# Designing a nanobody against Hsp15

The target is the heat shock protein Hsp15 from Alphaproteobacteria, possibly just one domain of it. The site spans several strands, their neighbouring loops and a short helical stretch.

Target sequence: MDKLRLDKWLWQARFFKTRTLAAKQVSGGQMRVNGDRVAKPAFGVSIDDVLTFVQGRQVRVIRIAALGTRRGPASEAQGLYEDLSPSERAAPAPERVGERPTKKDRRALDALRGD

Starting nanobody: QVQLVESGGGLVQAGGSLRLSCAASGYTDSIDEMGWYRQAPGKERELVAGIFIGFGATYYADSVKGRFTISRDNAKNTVYLQMNSLKPEDTAVYYCAAERFTRKAKEYWGQGTQVTVSS

Every structure and binding effect described here is a computer prediction, with no measurement behind it. Numbering runs sequentially along each chain, without an antibody scheme. Mutations are always in the nanobody, and each variant is compared with the working design, the best one so far.

## CDR3 and its neighbours

The first variant changes Glu99 to Pro, Phe101 to Arg and Lys106 to Glu. Only Phe101 has steady contacts, lying against target Thr52 and Val61 and forming a backbone-to-backbone hydrogen bond with target Gly35. Predicted affinity decreases sharply. The model cannot place the nanobody reliably, and no single mutation can be blamed.

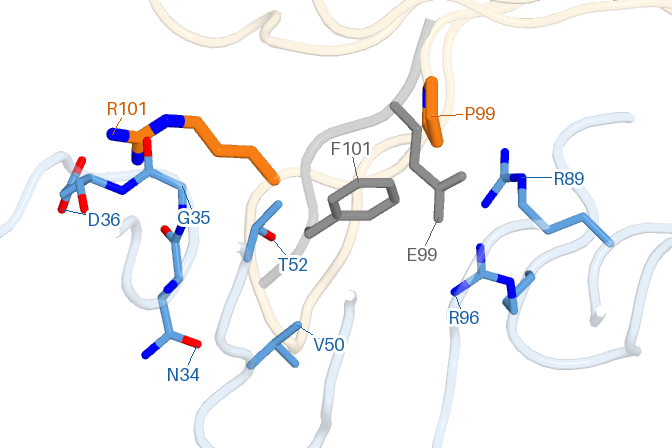
Phe101 to Arg and Glu99 to Pro, overlaid on the earlier pose near target Gly35, Thr52 and Arg89, with old side chains gray, new ones orange and target residues blue. Dashes in these pictures mark polar contacts in a single prediction; the discussion ignores those that don't recur across predictions.

Next comes Arg103 to Phe. The arginine rests against target Asp48 and Asp49, making a salt bridge with the latter. This variant is far less likely to bind, by the model. No dependable pose emerges, probably because a neutral ring cannot pair with the acidic patch.

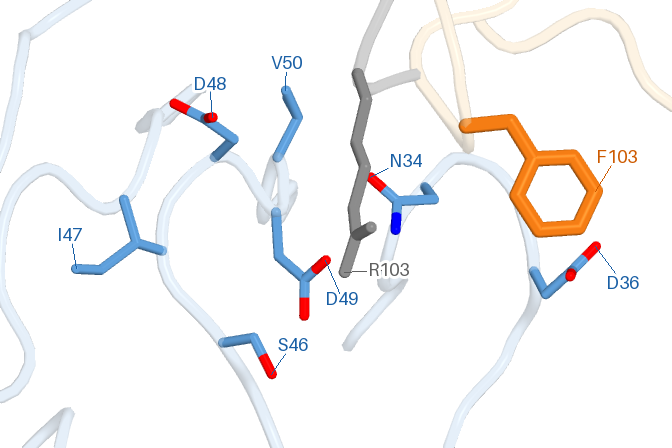
Arg103 to Phe, overlaid on the earlier pose beside target Asp48 and Asp49.

Phe101 to Ala removes the ring that covers target Thr52 and Val61. The prediction puts it far behind, with no settled position on the target. Alanine can still make backbone hydrogen bonds, so the missing nonpolar bulk is the likely cause.

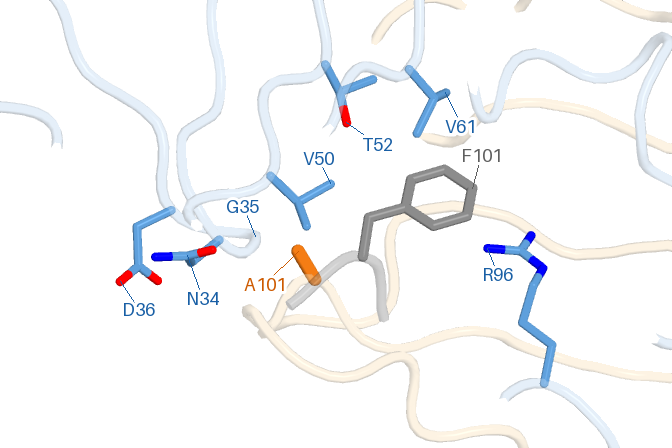
Phe101 to Ala, overlaid on the earlier pose near target Val50, Thr52 and Val61.

Gly54 to Arg, Tyr59 to Arg and Arg103 to Lys arrive together. The old residues respectively graze target Arg32, lean on target Pro86 and pair with target Asp49. Predicted affinity falls steeply, and the pose is uncertain. Lysine keeps the charge at 103, but the accompanying mutations hide whether it could substitute.

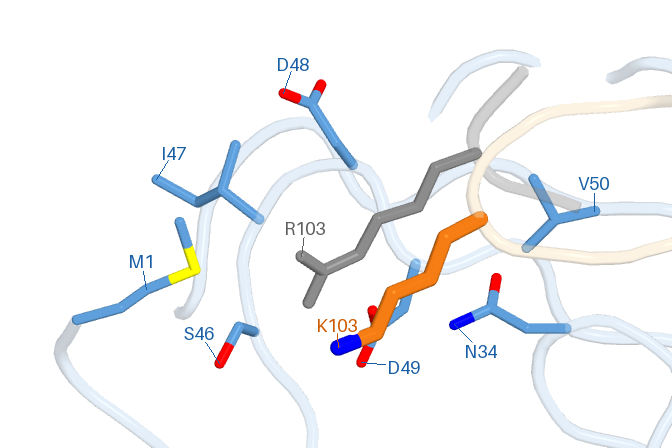
Arg103 to Lys, overlaid on the earlier pose by target Asp48 and Asp49.

Another variant combines Asp32 to Asn, Glu99 to Asp and Phe101 to Asp. Asp32, in CDR1, forms a salt bridge with target Arg32, Glu99 has no regular partner, and Phe101 covers target Thr52 and Val61. It comes out far behind in the prediction. With no reliable pose, both the neutralized salt bridge and the charge facing a nonpolar patch are suspects.

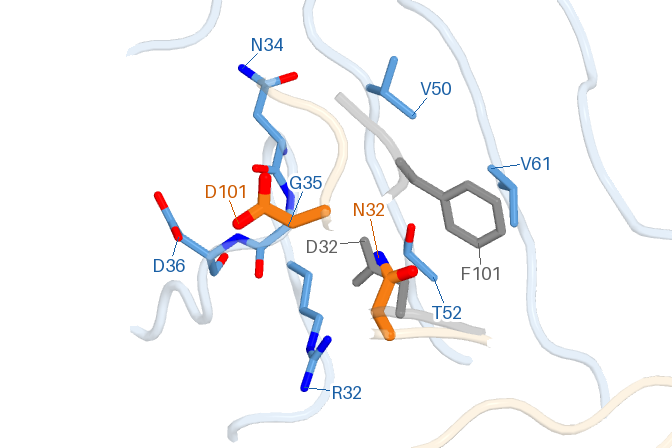
Phe101 to Asp and Asp32 to Asn, overlaid on the earlier pose near target Arg32, Thr52 and Val61.

Arg103 to Trp offers a larger ring in place of the partner of target Asp49. By the model, binding becomes much less likely, again without a trustworthy pose. As with phenylalanine, aromatic surface apparently cannot replace arginine's charge and hydrogen bonding.

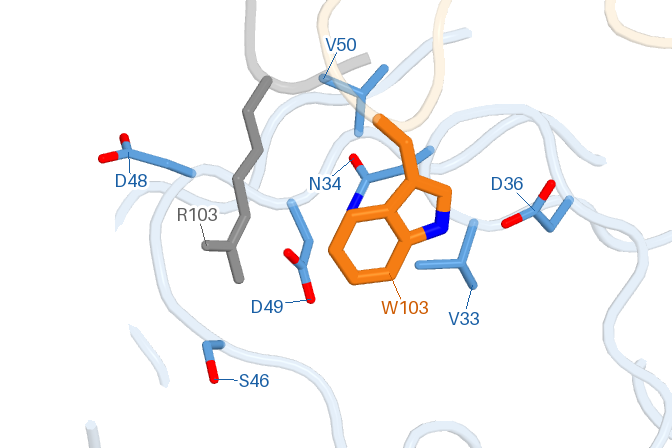
Arg103 to Trp, overlaid on the earlier pose near target Asn34, Asp48 and Asp49.

## The target's strand surface

Now Gly54 to Gln and Ala57 to Ile, both in CDR2, join Phe101 to Tyr. Gly54 and Ala57 only brush target Arg32 and Val59, respectively, while Phe101 sits on target Thr52 and Val61. Predicted affinity increases, and this becomes the working design.

Gln54 lies along target Arg32 and Arg37, hydrogen bonding to the latter, and Ile57 meets target Val54 and Val59. Tyr101 keeps the contacts with target Gly35 and Val61. As the pose moves, binder Asp29 and Ser30 gain backbone hydrogen bonds to target Arg32, while binder Phe52 leaves target Val61 and binder Tyr59 leaves target Pro86. Fuller packing may help, but this variant cannot apportion credit.

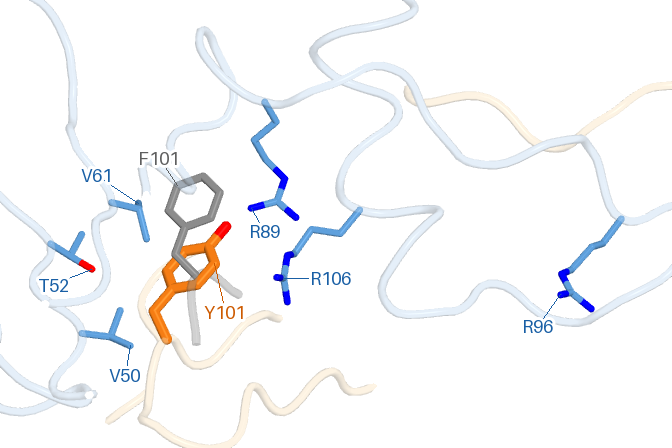
Phe101 to Tyr among target Val50, Thr52, Val61 and Arg89.

Tyr101 to Phe reverts just the residue touching target Gly35 and Val61. The variant comes out behind in the prediction. Both contacts survive, though the pose shifts and binder Asp29 loses its bond to target Arg32. The hydroxyl seems useful, but the direct contacts do not show why.

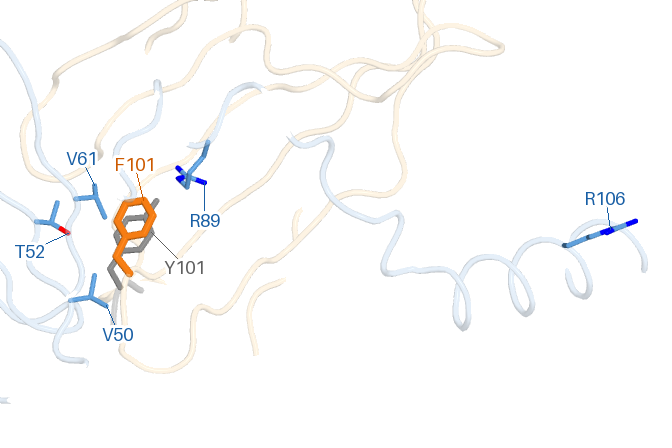
Tyr101 to Phe near target Thr52, Val61 and Arg89.

Ala105 to Ile enlarges a CDR3 residue that scarcely reaches target Lys103. The result is more likely to bind, by the model, and is carried forward. Ile105 settles against target Val50, plausibly extending the nonpolar interface. In the adjusted pose, binder Phe52 and Tyr59 regain target Val61 and Pro86. Binder Asp29 and Ser30 lose their bonds to target Arg32, and binder Thr102 parts from target Asn34.

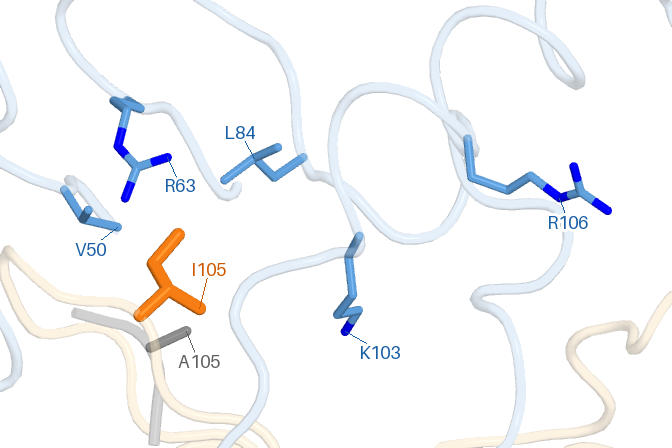
Ala105 to Ile near target Val50, Leu84 and Lys103.

## Around target Pro86 and Val59

Tyr59 to Asp replaces the ring resting on target Pro86. Predicted affinity decreases greatly. The pose moves and Asp59 finds no lasting partner, suggesting that a short, charged side chain is a poor match for proline's nonpolar ring.

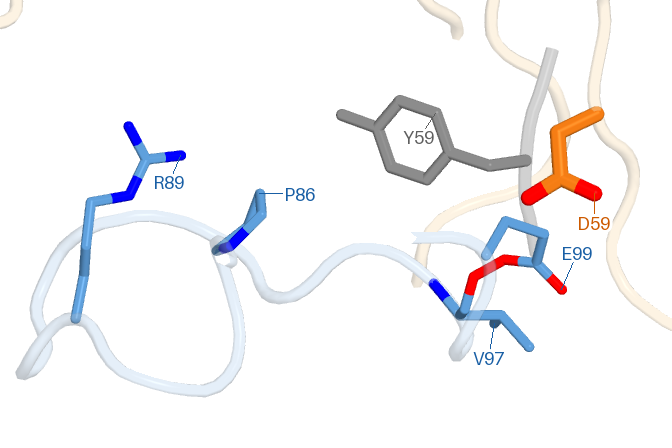
Tyr59 to Asp near target Pro86 and Arg89.

The following variant makes Tyr59 to His, Glu99 to Asp and Arg103 to Leu. Tyr59 touches target Pro86, and Glu99 is still unpartnered. Besides contacting target Asp48 and Asp49, Arg103 now hydrogen bonds with target Asn34, Arg63 and the Ile47 backbone. The prediction places this variant far behind.

His59 keeps target Pro86, and Asp99 stays free. Leu103 touches target Asn34 and Asp49 but makes neither the salt bridge nor the hydrogen bonds, and binder Phe52 slips off target Thr52. The polar losses at 103 are the leading suspect, though they are not isolated here.

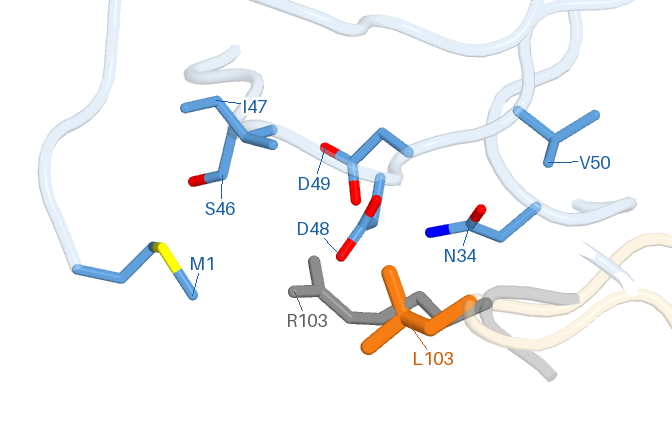
Arg103 to Leu beside target Asn34, Ile47, Asp48 and Asp49.

Ile57 to Val trims one carbon from the side chain spanning target Val54 and Val59. Modelled affinity decreases. In the shifted pose Val57 reaches only target Val59, so isoleucine's extra length probably matters.

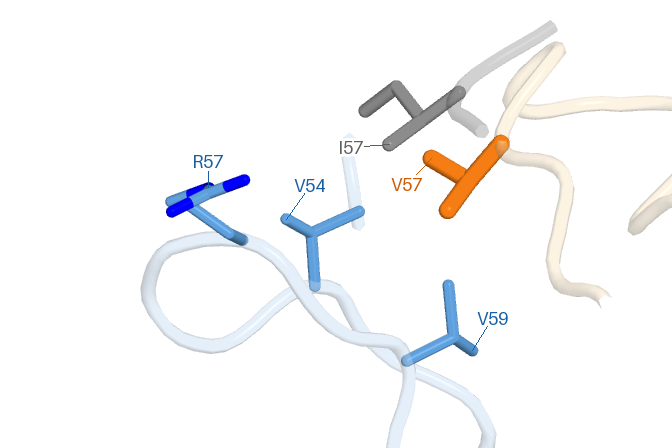
Ile57 to Val facing target Val54 and Val59.

Phe52 to Tyr adds a hydroxyl to the CDR2 ring nestled among target Thr52, Val59, Val61 and Pro86. The model finds binding much less likely. The pose changes, and Tyr52 retains only target Val59 and Pro86, perhaps because the hydroxyl fits poorly in this largely nonpolar spot.

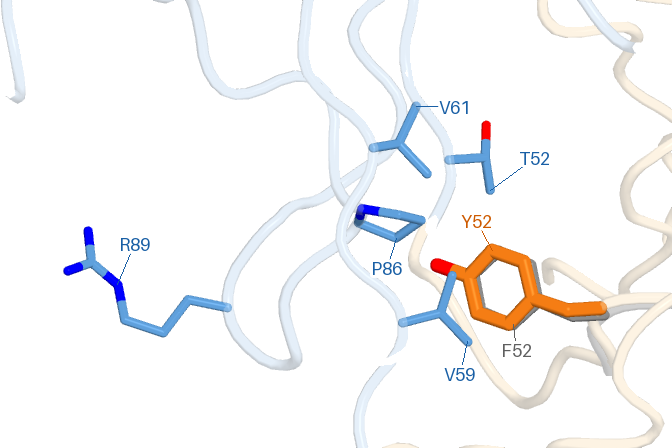
Phe52 to Tyr among target Thr52, Val59, Val61 and Pro86.

Phe52 to Met offers the same target residues a flexible nonpolar chain. It comes out far behind in the prediction. Met52 holds only target Val59 after the pose shifts, which suggests that shape matters as well as hydrophobicity.

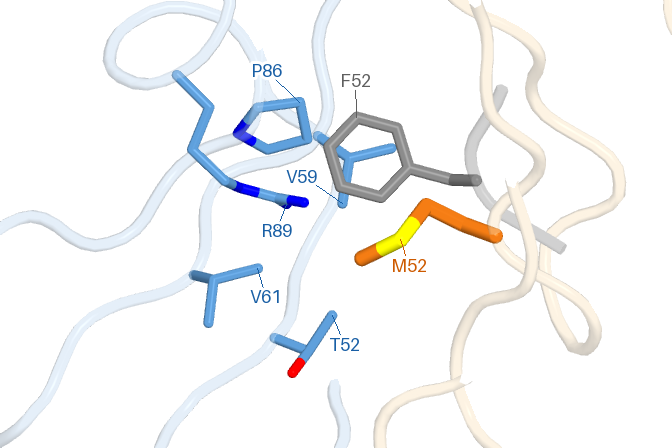
Phe52 to Met near target Thr52, Val59, Val61 and Pro86.

## Target Arg89 and the adjoining patch

Glu99 to Trp changes a CDR3 residue that has no steady contact. Predicted affinity increases, and the working design takes on the mutation. Trp99 lies against target Arg89, and a broad indole ring is generally a good partner for arginine. The pose adjusts, and binder Arg103 loses some close packing with target Asp49 but keeps the salt bridge.

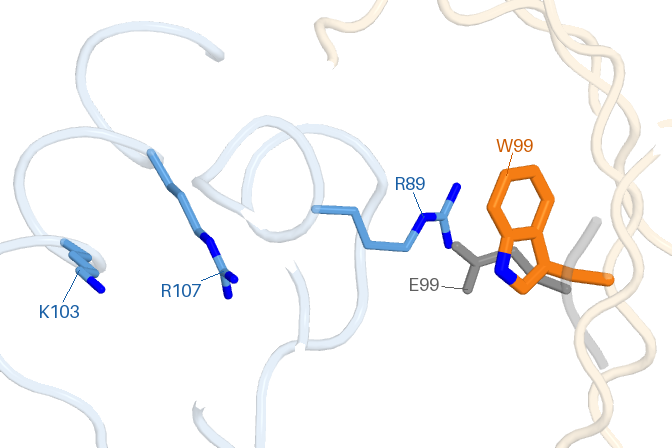
Glu99 to Trp near target Arg89, Lys103 and Arg107.

Glu33 to Tyr is then combined with Phe52 to Tyr and Ile57 to Val. Glu33, in CDR1, forms a salt bridge with target Arg89, while Phe52 and Ile57 cover the patch around target Val59. This variant is less likely to bind, by the model.

Tyr33 has no steady partner, Tyr52 loses target Thr52, and Val57 loses target Val54. In the new pose binder Thr102 regains target Asn34, but binder Tyr59 leaves target Pro86. Binder Trp99 loses its packing on target Arg89, and binder Tyr101 its hydrogen bond to that residue. The cost of mutating Glu33 cannot be separated out.

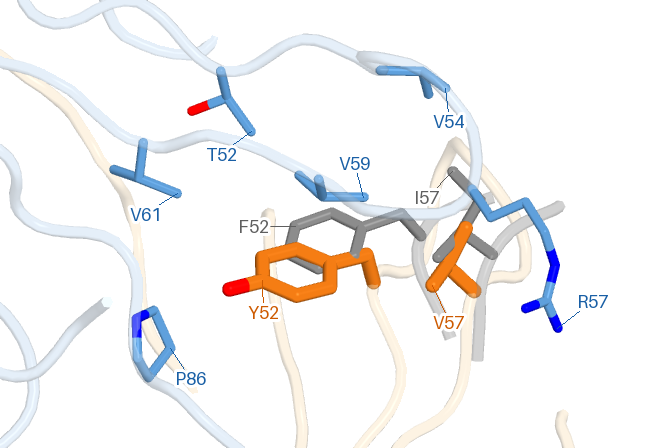
Phe52 to Tyr and Ile57 to Val near target Thr52, Val54, Val59 and Val61.

Phe52 to Ser removes the ring contacting target Thr52, Val59, Val61 and Pro86. Predicted affinity decreases. Ser52 merely skims target Val59, while the pose moves to give binder Gln54 a hydrogen bond with target Arg32 and binder Ile105 a contact with target Leu84. The drop is milder than for tyrosine or methionine alone, though measured against a different working design, and the contacts do not fully explain that.

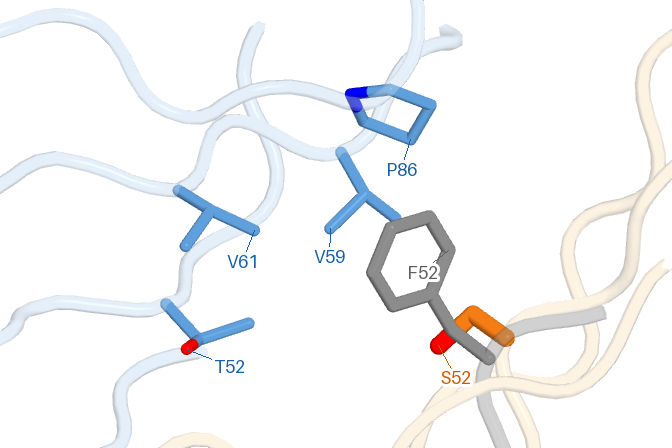
Phe52 to Ser near target Thr52, Val59, Val61 and Pro86.

## What this target wants

The best design carries Gly54 to Gln, Ala57 to Ile, Glu99 to Trp, Phe101 to Tyr and Ala105 to Ile. It comes out far ahead of the start in the prediction, with a confidently modelled interface.

Final nanobody: QVQLVESGGGLVQAGGSLRLSCAASGYTDSIDEMGWYRQAPGKERELVAGIFIQFGITYYADSVKGRFTISRDNAKNTVYLQMNSLKPEDTAVYYCAAWRYTRKIKEYWGQGTQVTVSS

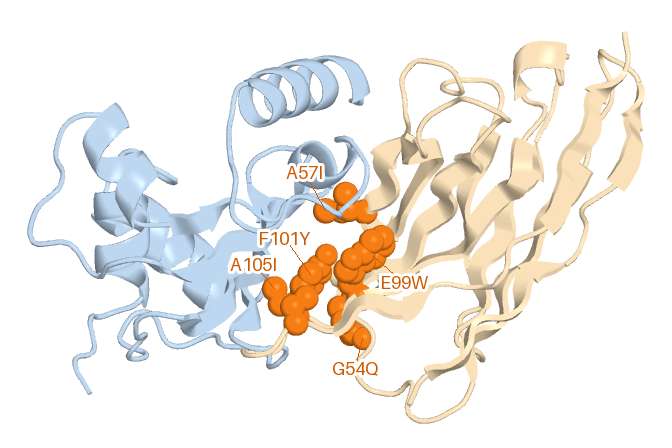
The final complex, with the target pale blue, the nanobody pale orange and the mutated side chains as orange spheres.

The predictions favor well-fitted nonpolar side chains over the target's valines: Phe52 against target Val59 and Val61, Ile57 across target Val54 and Val59, and Ile105 on target Val50. Binder position 101 needs a ring, preferably tyrosine, which in the final model also hydrogen bonds with target Arg89. Trp99 suits that same arginine, and Tyr59 suits target Pro86.

Among the charged contacts, the predictions most clearly favor Arg103 at the target's acidic Asp48 and Asp49. Binder Asp32 and Glu33 keep their salt bridges to target Arg32 and Arg89, and Gln54 touches target Arg32, but none is tested alone. Binder Phe55 makes broad contact and is never varied.

By the model, avoid aromatic replacements for Arg103, aspartate at 59, shortening Ile57, removing the ring at 101, and exchanging Phe52 for tyrosine, methionine or serine.